# Tuning a helical minibinder against a DUF309 protein

The target is a bacterial DUF309 domain-containing protein, possibly just one domain of it: MKLRSLQLQNMVDDRFYRACEHFDNEEYFEAHEVWEDLWNEAHGARHAFLQCLIQVAVALHHGRNGNWNGARKLCASALGYLEKGREEGKEVDLDRLRDHVLELELSIQKLMTGEPGEISYFKLPRI

The starting binder has 65 residues: SPPPLTPAQEARNARIRAAIAVRRRRYRARLAELRRRGLGSEDDRELARDLEQRLDYLAGIEAEL

Here is the predicted structure of the unmutated complex.
């Protein structure tokens, strides 16, 4: 039934955007929890897109807490999943996200070399 | 050195530890299932790598609490 299908789609959209709000409020563990639930239900490129978002959230969590090597590794991994998930990640401007993740990775690398600086935080670039 | 945790921060950390414990159990069970099947397909191997990565960052989060 089309009405029931629209109701189910609205429930998925609500969870996705609640995680976006968690992310934008720097509540990265909470964002990851919600996106993970969606990830468990997803396949193919949608699965890869959600994996990218989860890894970005955890990278920012680790960067904030000083686990810079872990954060850098997750940035690199997330960029791979971003490309795998490109066709099914229409809620997010993935080109802007890629640029943000690259800037995040560079800010972490500077901190790892002892340069003064800050983690390059960002809000999720939504469409 | 960082200041002592507030009661609200301690409560949040306790909730996170509990959520990590549930997820760690789920991921370990799913990973064991995939390994029992032999990891024959690329999809199975990719999912296993994803699950291992999730276990790794959950351990990192817990260690930082």
């Amino acid at each position: 039934m089309k009405l029931r299908s629209l109701q189910l789609q609205n429930m998925v959209d609500d969870r996705f955007y609640r995680a976006c709000e968690h992310f934008d409020n720097e509540e990265y563990f909470e964002a990851h929890e919600v996106w993970e639930d969606l990830w468990n239900e997803a396949h193919g490129a949608r699965h890869a897109f959600l994996q990218c978002l989860i890894q970005v959230a955890v990278a920012l969590h680790h960067g904030r807490n000083g686990n810079w090597n872990g954060a850098r590794k997750l940035c690199a991994s997330a960029l791979g999943y971003l490309e795998k998930g490109r066709e099914e990640g229409k809620e997010v401007d993935l080109d802007r996200l890629r640029d943000h993740v690259l800037e995040l990775e560079l800010s972490i690398q500077k901190l790892m070399t002892g340069e003064p600086g800050e983690i390059s935080y960002f809000k999720l670039p939504r469409i | 050195s960082p200041p002592p945790l507030t009661p609200a921060q301690e409560a949040r950390n306790a909730r996170i530890r509990a959520a990590i414990a549930v997820r760690r159990r789920r991921y370990r069970a799913r990973l064991a299932e995939l390994r029992r099947r032999g990891l024959g397909s690329e999809d199975d191997r990719e999912l296993a790598r994803d699950l291992e990565q999730r276990l790794d960052y959950l351990a990192g989060i817990e260690a930082e609490l």

The site is mostly helical. The binder's first helix sets I16, A19 and I20 against target F29, while its R12, R15 and R23 meet an acidic patch of target E30, E33 and E36. Its second helix crosses a mixed surface that includes target W39, Q51, V58 and H61.

All structures and binding outcomes here come from computation, not measurement. Each variant is compared with its parent, the best design so far, and mutations always refer to the binder.

## 1. R30K

Problem: Would R30K help or hurt the predicted interaction?

Solution: Neither, really, so the parent stays. In the first helix, arginine only grazes target W39 and N40, and lysine finds no lasting partner. There seems little to lose here.

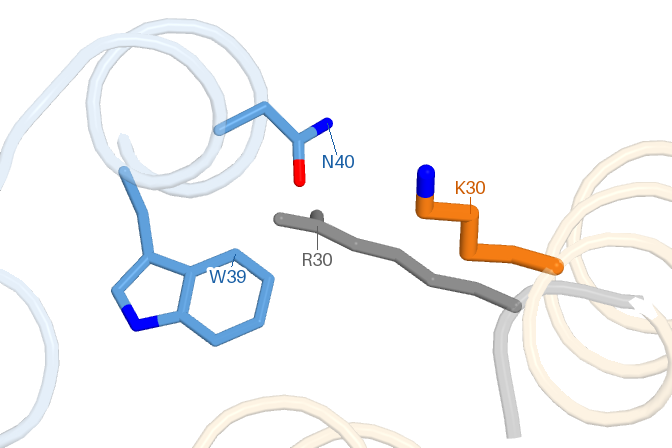
R30K beside target W39 and N40, with the old side chain gray, the new one orange and target residues blue. Here and below, any dashes link polar atoms that lie close in one sampled model; the text follows the consensus of the predictions, so the two can differ.

## 2. E64T

Problem: Is modelled binding better after E64T, or not?

Solution: Not better, but about the same, and E64 stays. Near the second helix's end, threonine still touches target N65 and hydrogen-bonds to target H61. The lost hydrogen bond to N65 appears dispensable.

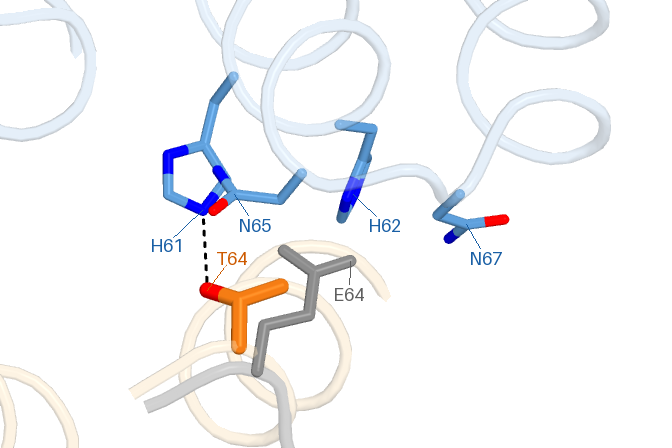
E64T with target H61, H62, N65 and N67.

## 3. R23H

Problem: What is your verdict on R23H: a help, a hindrance, or neither?

Solution: A predicted hindrance, so it is dropped. Arginine forms salt bridges with target E33 and E36, whereas the variant cannot be placed reliably. Histidine, shorter and mostly neutral, probably cannot replace those bridges.

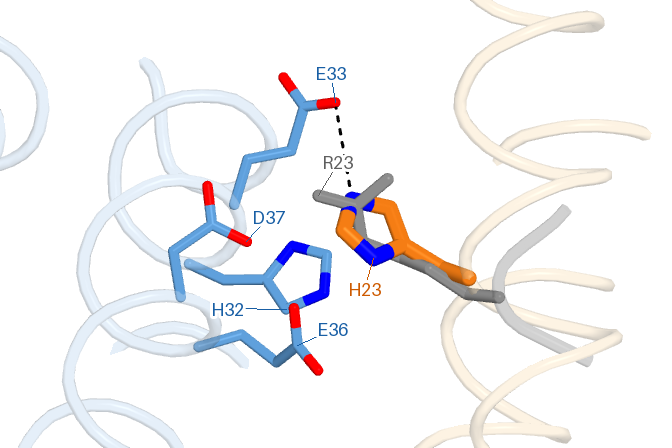
R23H with target E33, E36 and D37.

## 4. D50P/R54L

Problem: Would D50P/R54L be preferred over the parent for engaging the target?

Solution: Yes, it is predicted to bind better and becomes the parent. In the second helix, proline keeps aspartate's contact with target Q51 but loses its hydrogen bond to target Y81. Leucine gives up arginine's salt bridge to target E36 and hydrogen bond to Q51, merely brushing target H32 and I54. These losses do not explain the gain, and neither mutation can be credited alone.

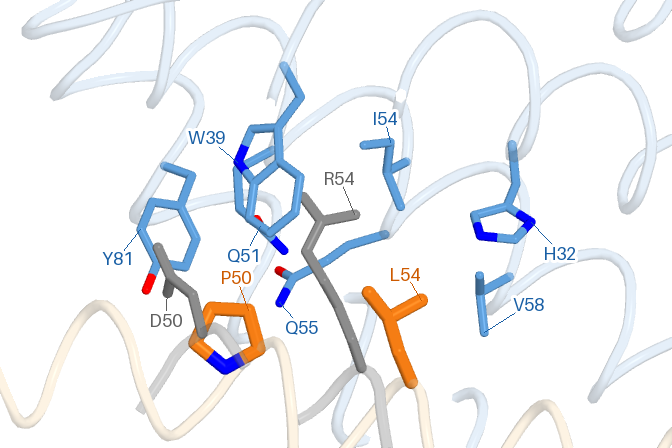
D50P/R54L with target H32, W39, Q51, I54 and Y81.

## 5. R23M/Y57N

Problem: Does R23M/Y57N undermine what the parent already does well?

Solution: Yes, predicted binding is far worse, and the pair is discarded. In the parent, R23 pairs with target E33 and E36, while Y57 rests against target F29, H32, V58 and H61. The variant has no dependable pose. Lost charge, lost aromatic surface or both could be responsible.

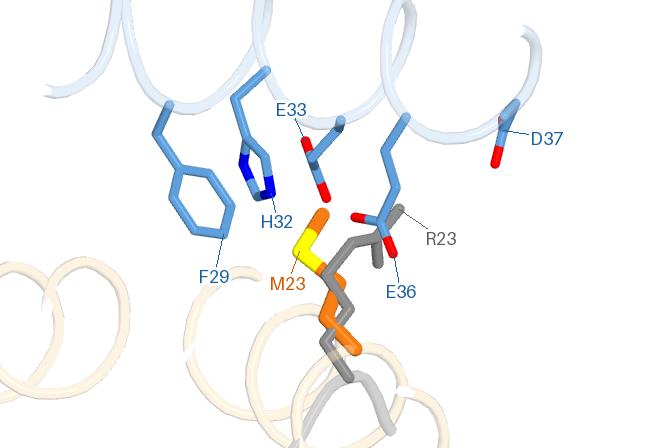
R23M, with the variant laid onto the parent's pose, near target E33, E36 and D37.

## 6. A19L

Problem: What does A19L do to binding?

Solution: It greatly impairs predicted binding and is rejected. Alanine lies against target F29, but with leucine no convincing arrangement emerges. The space may be too tight for a branched side chain.

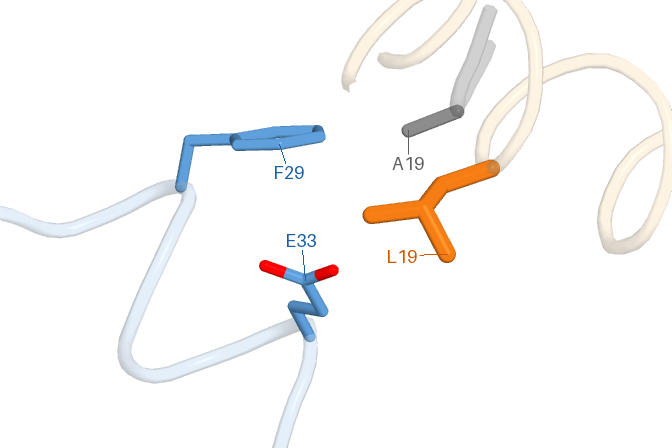
A19L with target F29 and E33.

## 7. A19R

Problem: Would A19R help or hurt the interaction?

Solution: Hurt, by prediction, so A19 stays. Arginine keeps the contact with target F29 and adds a salt bridge to target E33, but binder R15 loses its bridges to target E30 and E33. The larger residue may be displacing its neighbour.

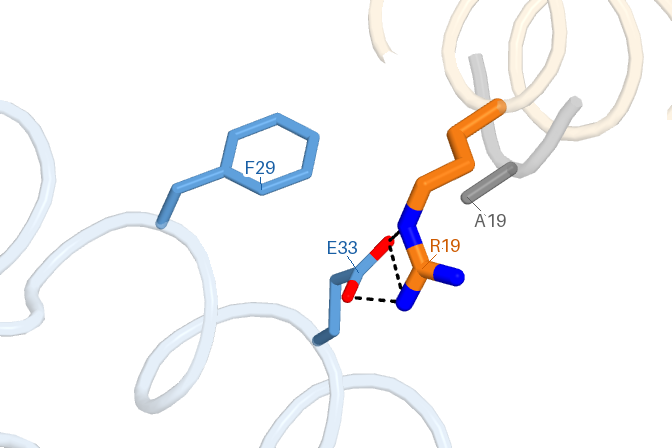
A19R with target F29 and E33.

## 8. R15K

Problem: Is binding better after R15K, or not?

Solution: Not better. It is computed to be worse, and R15 stays. Arginine bridges target E30 and E33, while the lysine variant's placement is uncertain. Both are positive, so arginine's reach and broad hydrogen-bonding tip may matter.

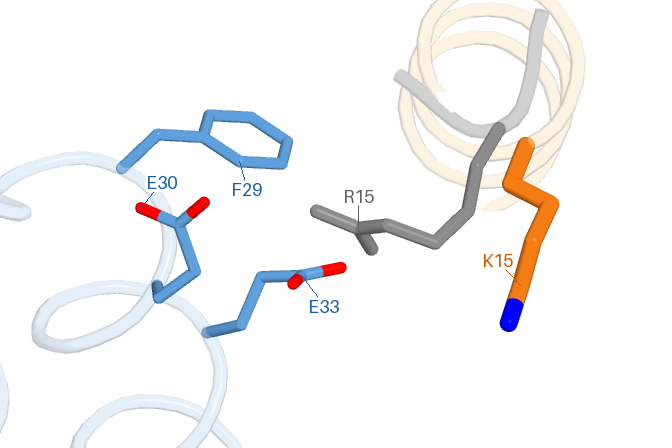
R15K with target F29, E30 and E33.

## 9. R23P

Problem: Is R23P a help, a hindrance, or neither?

Solution: A large predicted hindrance, and it is dropped. No trustworthy pose remains. Proline removes the charge facing target E33 and E36, and may also distort the first helix.

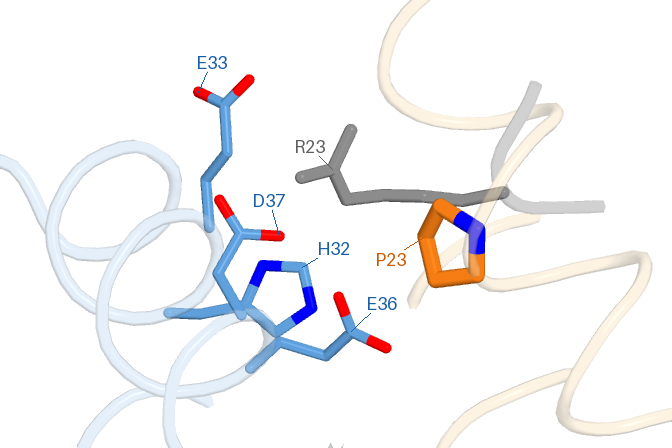
R23P with target H32, E33, E36 and D37.

## 10. R23W

Problem: Would the R23W variant be preferred over the parent?

Solution: No, the parent is predicted to bind far better and stays. The variant cannot be positioned with confidence. Tryptophan offers bulk but no charge, probably a poor exchange beside target E33 and E36.

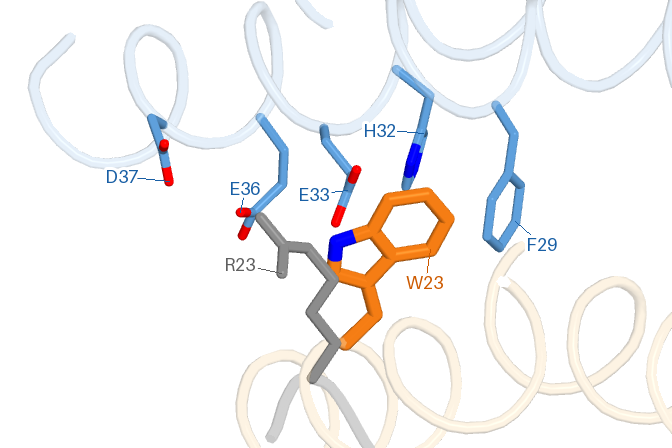
R23W with target F29, H32, E33 and E36.

## 11. R23I

Problem: Does R23I undermine the parent's hold on the target?

Solution: Yes, severely in the model, so it is rejected. Again the pose is unresolved. Like every other replacement tried here, isoleucine lacks a long, positively charged arm, suggesting that the bridges to target E33 and E36 anchor this helix.

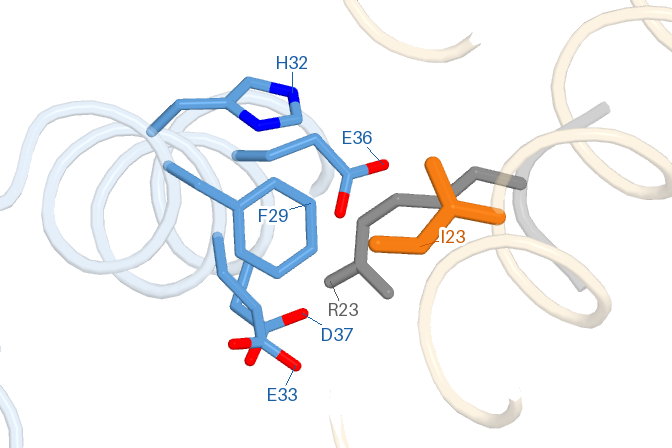
R23I with target F29, E33, E36 and D37.

## 12. I16F

Problem: How does I16F affect binding?

Solution: It sharply impairs expected binding, and I16 stays. Isoleucine nestles against target F29, whereas the variant has no reliable placement. Phenylalanine is also hydrophobic, so its size or shape is the likelier problem.

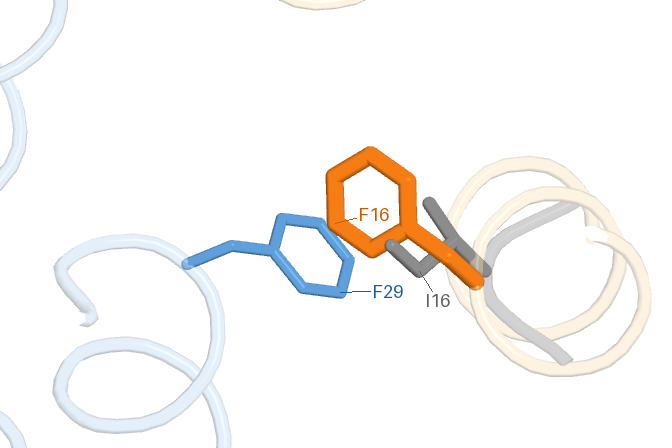
I16F, with the variant laid onto the parent's pose, beside target F29.

## 13. I61W

Problem: Would I61W help or hurt the predicted interaction?

Solution: Neither, really, so I61 stays. Late in the second helix, tryptophan keeps isoleucine's contacts with target F29 and H61 and adds target Y28 and H32. Meanwhile, binder Y57 trades target F29, H32 and H61 for target I54 and Q55. Gains and losses may cancel.

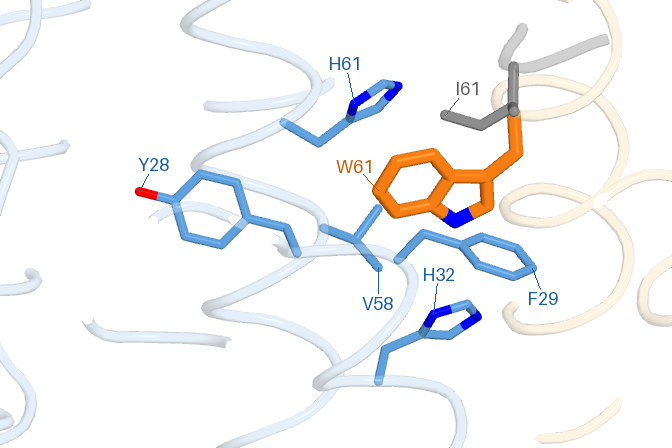
I61W with target Y28, F29, H32 and H61.

## 14. G60D

Problem: Is modelled binding better after G60D, or not?

Solution: Better, yes, and G60D joins D50P/R54L in the parent. Glycine has no steady partner, while aspartate hydrogen-bonds to N67 in a target loop. Elsewhere, binder Y27, Q53 and L54 gain contacts with target W39, S77 and E36 respectively, though binder Y57 loses some packing. The new bond plausibly helps, and replacing glycine may also steady the second helix.

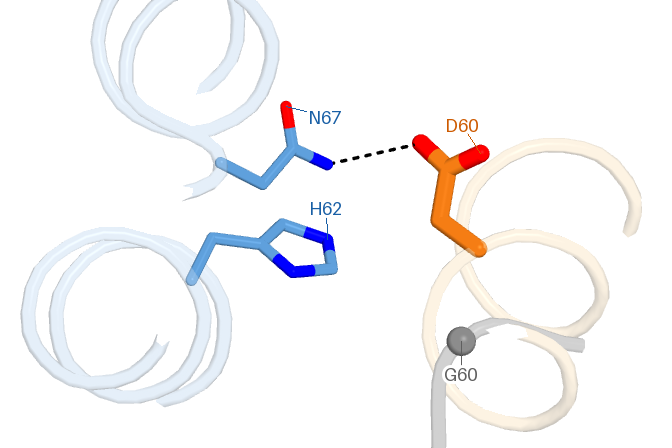
G60D with target H62 and N67.

## 15. Y57N

Problem: What is your verdict on Y57N alone: a help, a hindrance, or neither?

Solution: A hindrance to predicted binding, so Y57 stays. Tyrosine lies against target I54, V58 and L74, while asparagine no longer reaches I54. Contacts elsewhere shift both ways, but a small polar group probably covers this hydrophobic patch less well.

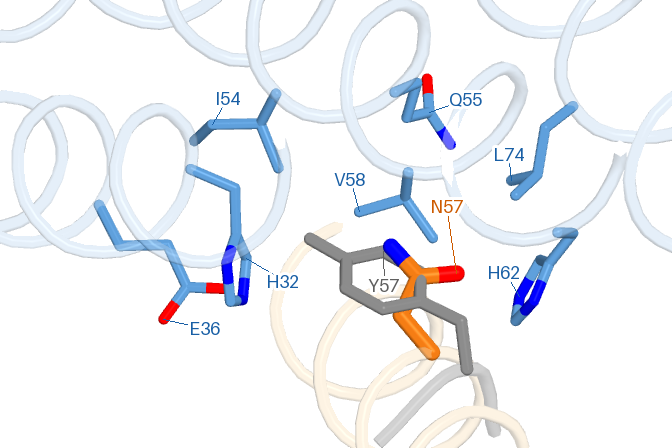
Y57N with target I54, V58 and L74.

## 16. L54N

Problem: Would L54N be preferred over the parent for engaging the target?

Solution: Yes, it is predicted to bind far better and is kept. Leucine leans on target E36 and W39, whereas asparagine hydrogen-bonds to target Q51. Binder Y57 gains contact with target H32 and a hydrogen bond to E36, and binder P50 reaches W39. The original arginine also bonded to Q51, so that bond is unlikely to be the whole explanation. A compact polar residue may satisfy Q51 while letting its neighbours settle.

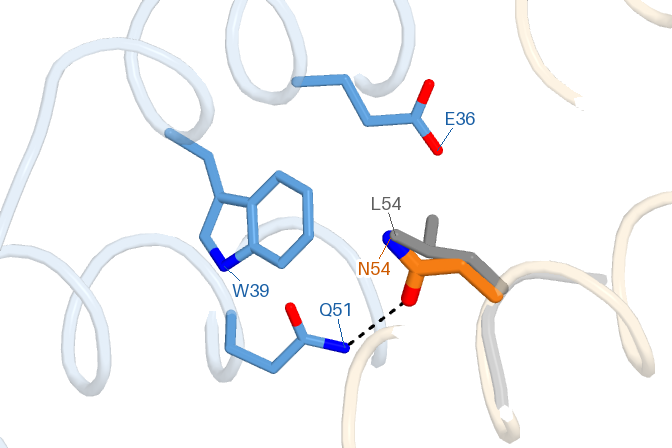
L54N with target E36, W39 and Q51.

## What this target wants

The best design carries D50P/R54N/G60D and is predicted, with a confidently modelled interface, to bind far better than the start: SPPPLTPAQEARNARIRAAIAVRRRRYRARLAELRRRGLGSEDDRELARPLEQNLDYLADIEAEL

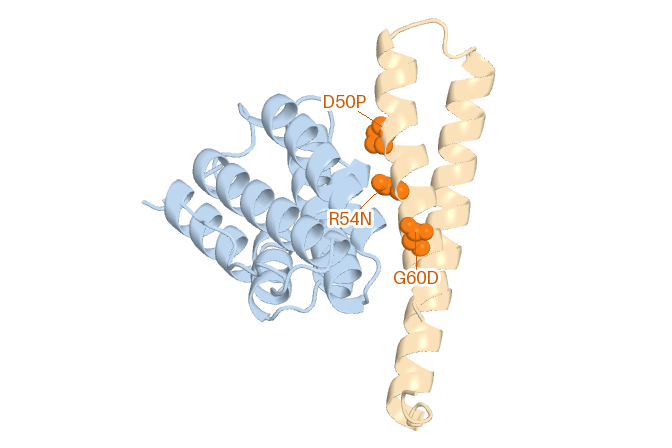
The final complex, with the target pale blue, the binder pale orange and the D50P/R54N/G60D side chains as orange spheres.

On the binder's first helix, the predictions favor arginine at 23, which ends up pairing with target E33, E36 and D37. Around target F29 they favor the aliphatic set of binder I16, A19 and I20, though position 20 is untested. Arginine is preferred over lysine at 15, even though its salt bridges are absent from the final interface.

On the second helix, they favor a compact polar asparagine at 54 facing target Q51, tyrosine at 57 over target I54, V58 and L74, and aspartate at 60 near target N67. Proline at 50 is compatible, but its own contribution is unknown. Binder positions 30, 61 and 64 accept the replacements tried without benefit.

The predictions argue against removing the charge at binder position 23, enlarging 16 or 19, or trading the ring at 57 for a small polar group.